# Side-chain requirements of a nanobody against putative 2'-deoxynucleoside 5'-phosphate N-hydrolase 1

The target is putative 2'-deoxynucleoside 5'-phosphate N-hydrolase 1.

Target sequence: MSMKIYFAGSIRGGRDDAQLYYKIVKHLQDKFGQVLTEHVASLDVKESGEQMDSVEIHDRDMAWLTDANVLVAEVTQPSLGVGYEIGRAVEMKKPILCLFRPSSGKHLSAMIGGAVNIPNMTVKYYEEAEVINVINEYFAALQK

Starting nanobody, numbered sequentially along the chain: EVQLVESGGGLVQAGGSLRLSCVASGITLRNKALAWYRQPPGNERDWVATIYKEEILYADSVKGRFTVSRDNAKNTLYLQMNSLEPEDTATYYCWDVILNIWGQGTLVTVSS

Predicted starting complex, target first:
Amino acid sequence: MSMKIYFAGSIRGGRDDAQLYYKIVKHLQDKFGQVLTEHVASLDVKESGEQMDSVEIHDRDMAWLTDANVLVAEVTQPSLGVGYEIGRAVEMKKPILCLFRPSSGKHLSAMIGGAVNIPNMTVKYYEEAEVINVINEYFAALQK
Amino acid sequence: EVQLVESGGGLVQAGGSLRLSCVASGITLRNKALAWYRQPPGNERDWVATIYKEEILYADSVKGRFTVSRDNAKNTLYLQMNSLEPEDTATYYCWDVILNIWGQGTLVTVSS
Repeated sequence: MSMKIYFAGSIRGGRDDAQLYYKIVKHLQDKFGQVLTEHVASLDVKESGEQMDSVEIHDRDMAWLTDANVLVAEVTQPSLGVGYEIGRAVEMKKPILCLFRPSSGKHLSAMIGGAVNIPNMTVKYYEEAEVINVINEYFAALQK
Repeated sequence: EVQLVESGGGLVQAGGSLRLSCVASGITLRNKALAWYRQPPGNERDWVATIYKEEILYADSVKGRFTVSRDNAKNTLYLQMNSLEPEDTATYYCWDVILNIWGQGTLVTVSS
């Protein structure tokens, strides 16, 4: 089955998270559909030559989110951008999977972890070794 | 006021066992995301395990030796530590992952 997937992750988490984001995005692409935001996981320096003003970035990303069937957000590294995207997706009634690594030593924002009464939002705690299984279980349940 | 209080630490020989407790007040632990961390002397805190609802995750270094459980009636989180090794020596902390609240810690010393 082919879906349109919006992936959100902090670009300020440095290189340590980039390989994890790549693993997640690659798996989503291989198994579930098109990842509209694949550049978030890219380490390709050549793409850094693309220039857009901030209004264009915002409007493109919101159009992608509107077009998406599901938002997958890695929320371990705090990010205003990721939080904003999640908030917009909640209002749009999109299915949302939030992925948090407790081994990071970072606490999970109450705005995400406390959102237990939002029916389209799922928060999963994971470690890198299990992330593929967590994603597979979520998408299996989503596609029912 | 929310508090987490650890107990049960002590001196134990290698191969031995201890059970740590984390008693909560001011919050109910049922279905909460809670973790055990440990800080070896002179080192940074290391993640040990996390429980959320019925799901439990363990660090590779403790899998098969440590077990987390929660007693909702006593509002208590437990860490059962078996087959202890000297490298398990640390101050063990209970942590509420969302509220970012830590207990004071309980010292575990494993002698060879």

None of these binders has been made or assayed, and all structures and effects on binding are predictions.

## The CDR2 and CDR3 loops

The first variant, E55Q+I98V, increases predicted affinity over the starting design. In CDR2, Glu55 forms a salt bridge with target Lys124, whereas the neutral Gln55 lies against Lys124 and Tyr125 and hydrogen-bonds to the Tyr125 backbone. Binder Leu57 also gains a contact with target Glu130. In CDR3, the smaller Val98 retains the isoleucine's backbone hydrogen bond to target His107 and its packing against Leu108, Ala110 and Gly113. The amide may suit the target strand better than a charge does, but neither mutation is tested alone. Both pass into the incumbent, the best design so far.

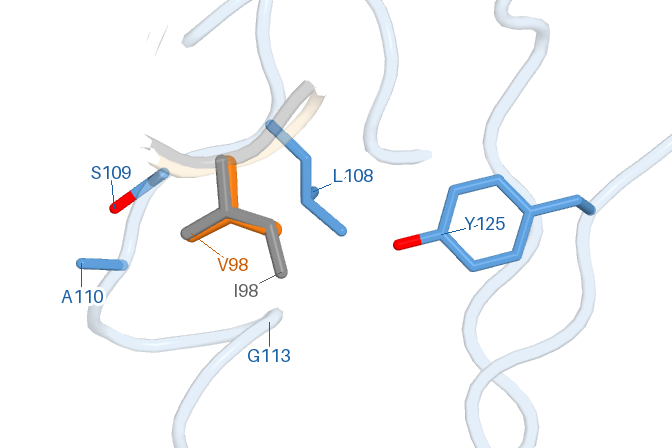
I98V beside target Leu108, Ala110 and Gly113, with the old side chain in gray, the new one in orange and target residues in blue. The close-ups each come from a single predicted structure, whose polar contacts are dashed; some don't hold up in repeat predictions, and the text doesn't count them.

With N100M in CDR3, predicted affinity decreases sharply. Asn100 rests against target His107 in the incumbent, but the methionine variant cannot be placed on the target with confidence. A short polar amide may fit here better than a long, flexible hydrophobic chain, although there is no reliable structure to confirm this.

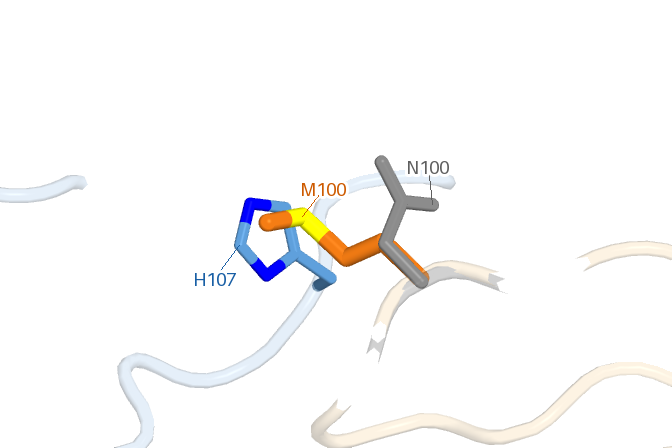
N100M near target His107, with the variant superimposed on the incumbent's pose.

The CDR2 mutation I56L increases predicted affinity and is carried forward. Neither isoleucine nor leucine makes a persistent contact with the target, so the contacts do not explain the gain. Moving the side-chain branch away from the backbone could affect the shape of the loop between binder Gln55 and Leu57, but this is conjecture.

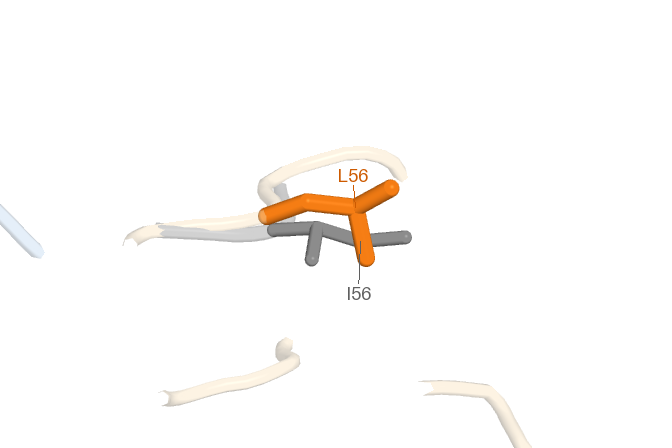
I56L, with no target residue near enough to be drawn.

## CDR3 near target Phe100 and His107

Predicted affinity increases with V97I, which joins the incumbent. Val97 touches target Phe100 and shares a main-chain hydrogen bond with Leu108. Ile97 preserves both interactions and also reaches target Pro102 and Tyr125. The extra carbon probably fills space among these three rings, burying more nonpolar surface while keeping the β-branched shape of valine.

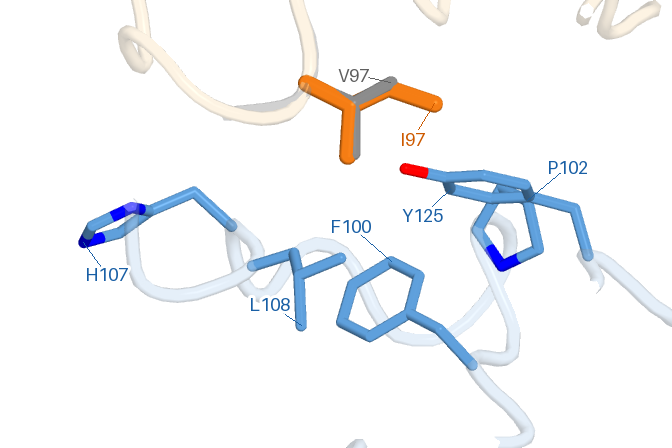
V97I among target Phe100, Pro102, Leu108 and Tyr125.

N100Y brings a large decrease in predicted affinity, and Asn100 stays. The tyrosine still lies against target His107, and binder Leu57 gains a contact with target Pro102. However, framework Tyr37 loses its hydrogen bonds to the target backbone at Ser103 and Gly105, and binder Trp95 parts from target Lys106. The bulky ring appears to be accommodated only by a shift that disturbs other interactions.

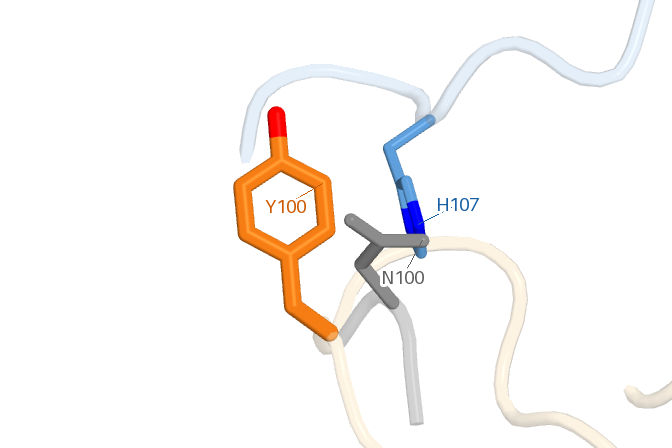
N100Y next to target His107.

## The binder's aromatic contacts and their neighbours

For Q55E+W95L, predicted affinity decreases steeply. In the incumbent, Gln55 engages target Lys124 and Tyr125, while Trp95 of CDR3 covers the target loop at Gly105, Lys106 and His107. The variant has no dependable binding geometry. Leucine may be a poor substitute for the broad indole surface, and glutamate reverses part of the first variant, but the two effects cannot be separated.

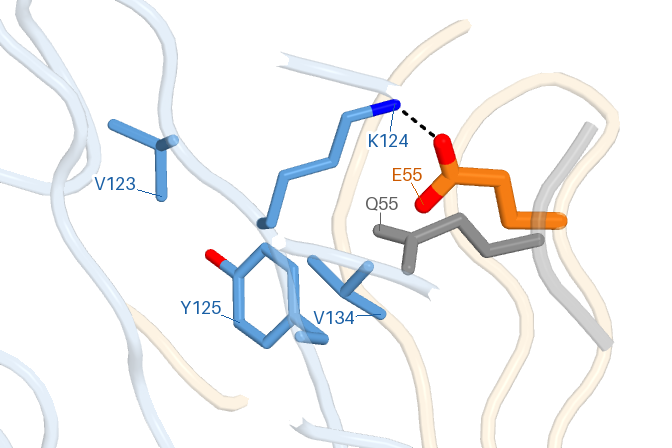
Q55E alongside target Val123, Lys124 and Tyr125.

The variant Y52Q+I97H decreases predicted affinity greatly. Tyr52 of CDR2 and Ile97 of CDR3 both lean on target Tyr125 in the incumbent, and no convincing complex emerges once they are replaced. Glutamine removes an aromatic face, and histidine brings a polar ring into a largely nonpolar site. Either change could be responsible.

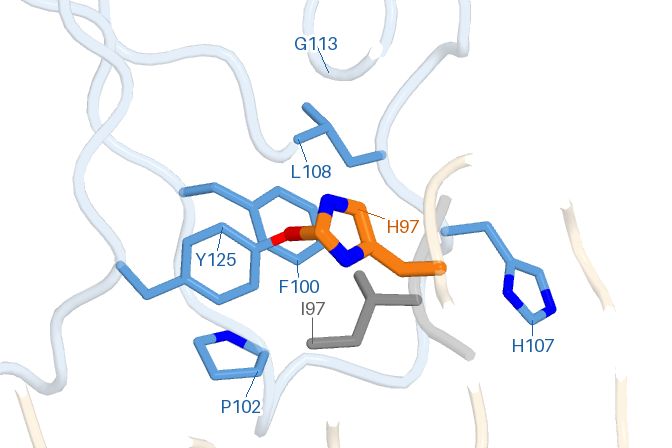
I97H with target Phe100, Pro102, His107, Leu108 and Tyr125.

V98Y produces a large decrease in predicted affinity. Val98 fits against target Leu108 and the helical residues Ala110 and Gly113, whereas the tyrosine variant's position on the target is uncertain. Alanine and glycine let a partner come close to the helix backbone, which plausibly leaves room for valine or the original isoleucine but not for a rigid phenol ring.

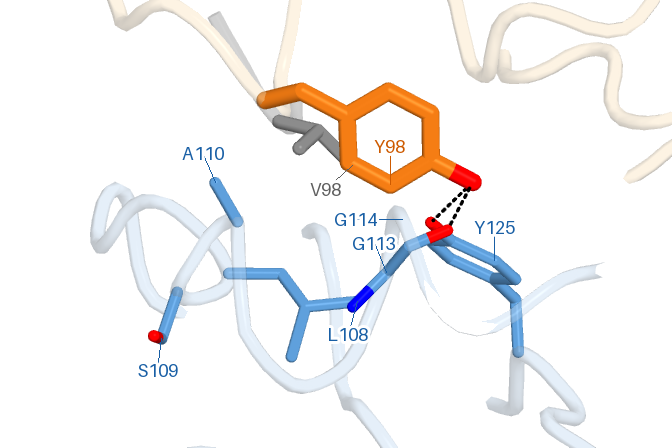
V98Y facing target Leu108, Ala110, Gly113 and Gly114.

## Binder Leu57 and the target strand

When L57N+I97V is introduced, predicted affinity decreases sharply. Leu57 of CDR2 normally lies across target Tyr125, Tyr126 and Glu130, but this variant yields no trustworthy arrangement for comparison. Returning to Val97 undoes the favourable mutation that reached target Pro102 and Tyr125. Asparagine may add to the cost by replacing a hydrophobic surface with an amide, though its own share is unknown.

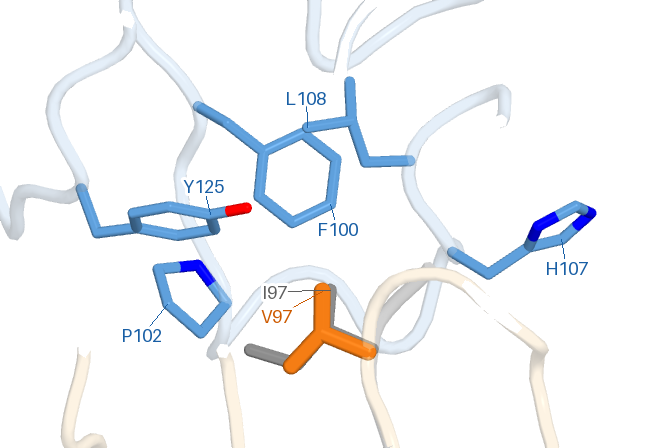
I97V near target Phe100, Pro102 and Tyr125, with the variant overlaid on the incumbent's pose.

L57I decreases predicted affinity, though less severely. Ile57 keeps the contacts with target Tyr125 and Tyr126 but exchanges Glu130 for Pro102. Because the two side chains are isomers, the difference is probably one of shape, with leucine's more distant branch fitting better toward Glu130. The incumbent retains Leu57.

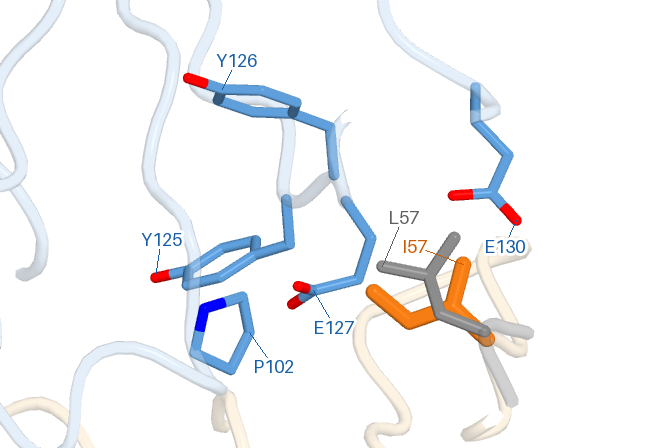
L57I amid target Pro102, Tyr125, Tyr126 and Glu130.

The pair L57H+V98T leads to a large decrease in predicted affinity. His57 still touches target Tyr125 and Glu130 and adds hydrogen bonds to Glu130 and the Tyr125 backbone, but it leaves Tyr126. Thr98 keeps target Leu108 and Gly113 while losing Ala110. In addition, binder Glu54 loses its salt bridge to target Lys124, and Gln55 no longer rests on Lys124 or Tyr125. The new hydrogen bonds apparently fail to offset these losses, which cannot be assigned to one mutation.

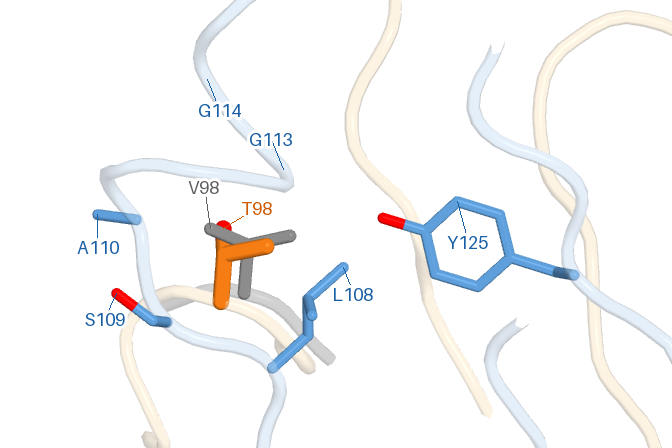
V98T beside target Leu108, Ala110 and Gly113.

## The surroundings of target Tyr125

With I97N, predicted affinity decreases strongly. Asn97 contacts target Phe100 and His107 and forms hydrogen bonds with Tyr125 and the backbones of Lys106 and Leu108, but the isoleucine's packing against Pro102 and Tyr125 is gone. Binder Tyr37 also loses its bonds to target Ser103 and Gly105, and binder Glu54 its salt bridge to Lys124. An amide must shed water to be buried, so its hydrogen bonds probably return less than the hydrophobic fit they replace.

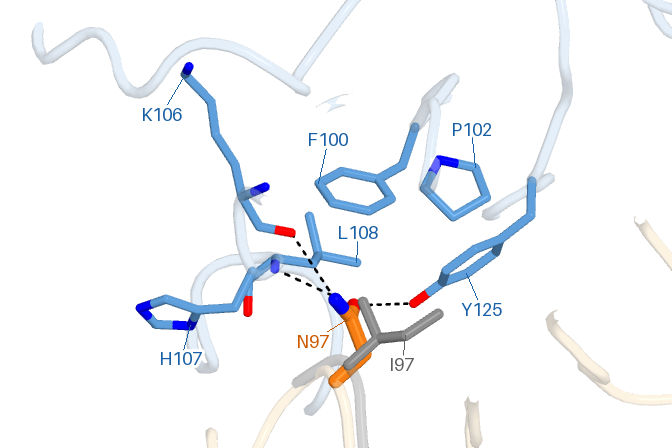
I97N surrounded by target Phe100, Pro102, Lys106, His107, Leu108 and Tyr125.

L57G+I97H decreases predicted affinity by a wide margin. Both original side chains bear on target Tyr125, and the variant cannot be positioned reliably. Glycine removes the side chain at 57 and may loosen CDR2. Histidine at 97 again accompanies a loss, consistent with a preference for aliphatic residues there, although it is never examined alone.

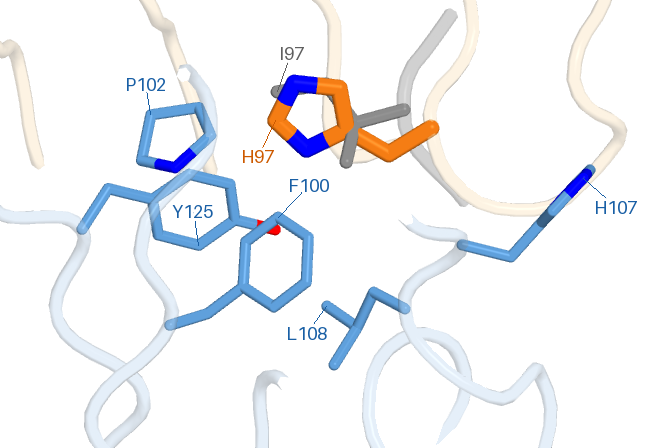
I97H close to target Phe100, Pro102, Leu108 and Tyr125.

For the single mutation Y52K, the decrease in predicted affinity is large. Lys52 maintains contact with target Tyr125 and adds a hydrogen bond to the Val123 backbone. In CDR3, however, Ile97 separates from target Pro102 and Val98 from target Leu108. The tyrosine ring may therefore help to seat both loops in a way that a flexible, charged chain cannot.

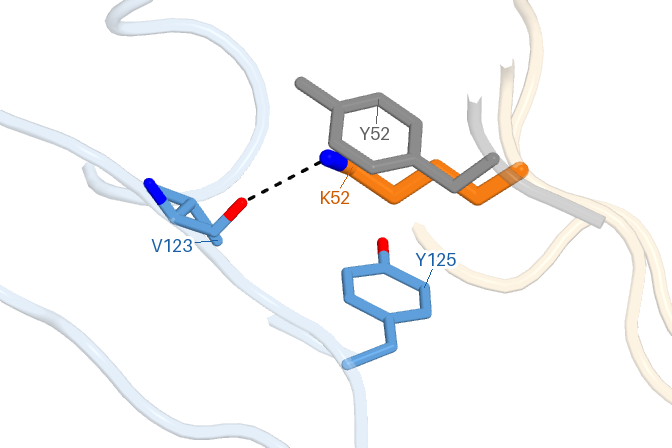
Y52K next to target Val123 and Tyr125.

Under L57S+N100R, predicted affinity decreases steeply, and the incumbent is unchanged. No credible complex remains to show what becomes of the Leu57 contacts with target Tyr125, Tyr126 and Glu130, or of the Asn100 contact with His107. Serine offers little nonpolar surface, and arginine, like methionine and tyrosine, is larger than asparagine, so both mutations may contribute.

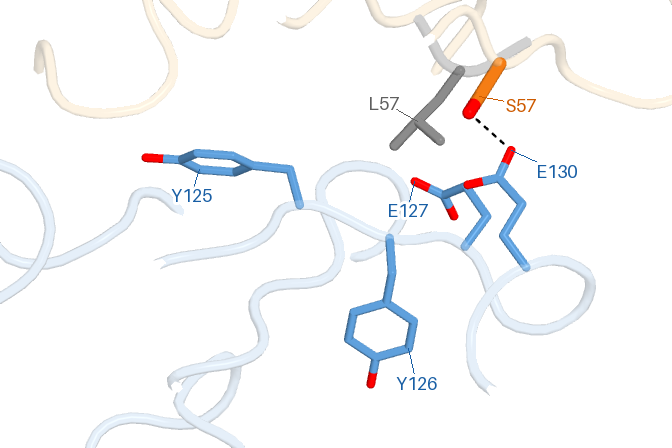
L57S opposite target Tyr125, Tyr126, Glu127 and Glu130.

## The interface as a whole

The best design overall is E55Q+I56L+V97I+I98V. Its interface is modelled with confidence, and its predicted affinity is greatly increased over that of the starting nanobody.

Final sequence: EVQLVESGGGLVQAGGSLRLSCVASGITLRNKALAWYRQPPGNERDWVATIYKEQLLYADSVKGRFTVSRDNAKNTLYLQMNSLEPEDTATYYCWDIVLNIWGQGTLVTVSS

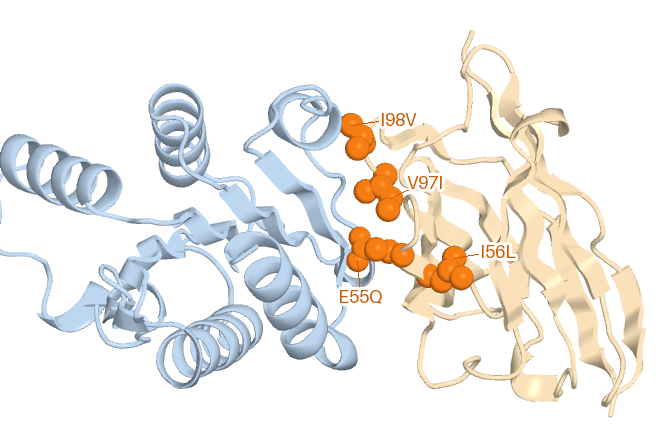
The final complex, with the target in pale blue, the binder in pale orange and the side chains that differ from the start as orange spheres.

The predictions favour a binder that surrounds target Tyr125 with closely fitted side chains, here Ala33, Tyr52, Gln55, Leu57 and Ile97. Among the residues tried, they prefer aromatic tyrosine at 52, leucine at 57, and isoleucine at 97, where it spans target Phe100, Pro102 and Tyr125. Gln55 and the compact, aliphatic Val98 are favoured as a pair, and Leu56 is preferred despite lacking a lasting contact.

Around this centre, the favoured design keeps Trp95 and the small Asn100 against the target's His107 loop, and framework Tyr37 hydrogen-bonded to the nearby target backbone. Binder Trp47 and Thr50 cover target Pro102, while binder Glu54 and Lys63 form salt bridges with Lys124 and Glu130, respectively. Ala33, Glu54 and the framework residues are never mutated, so their roles rest on modelled contacts alone.

The predictions argue against larger side chains at 100, an aromatic ring at 98, lysine at 52, and polar residues at 97 and probably at 57. Above all, they favour preserving nonpolar packing over trading it for additional hydrogen bonds.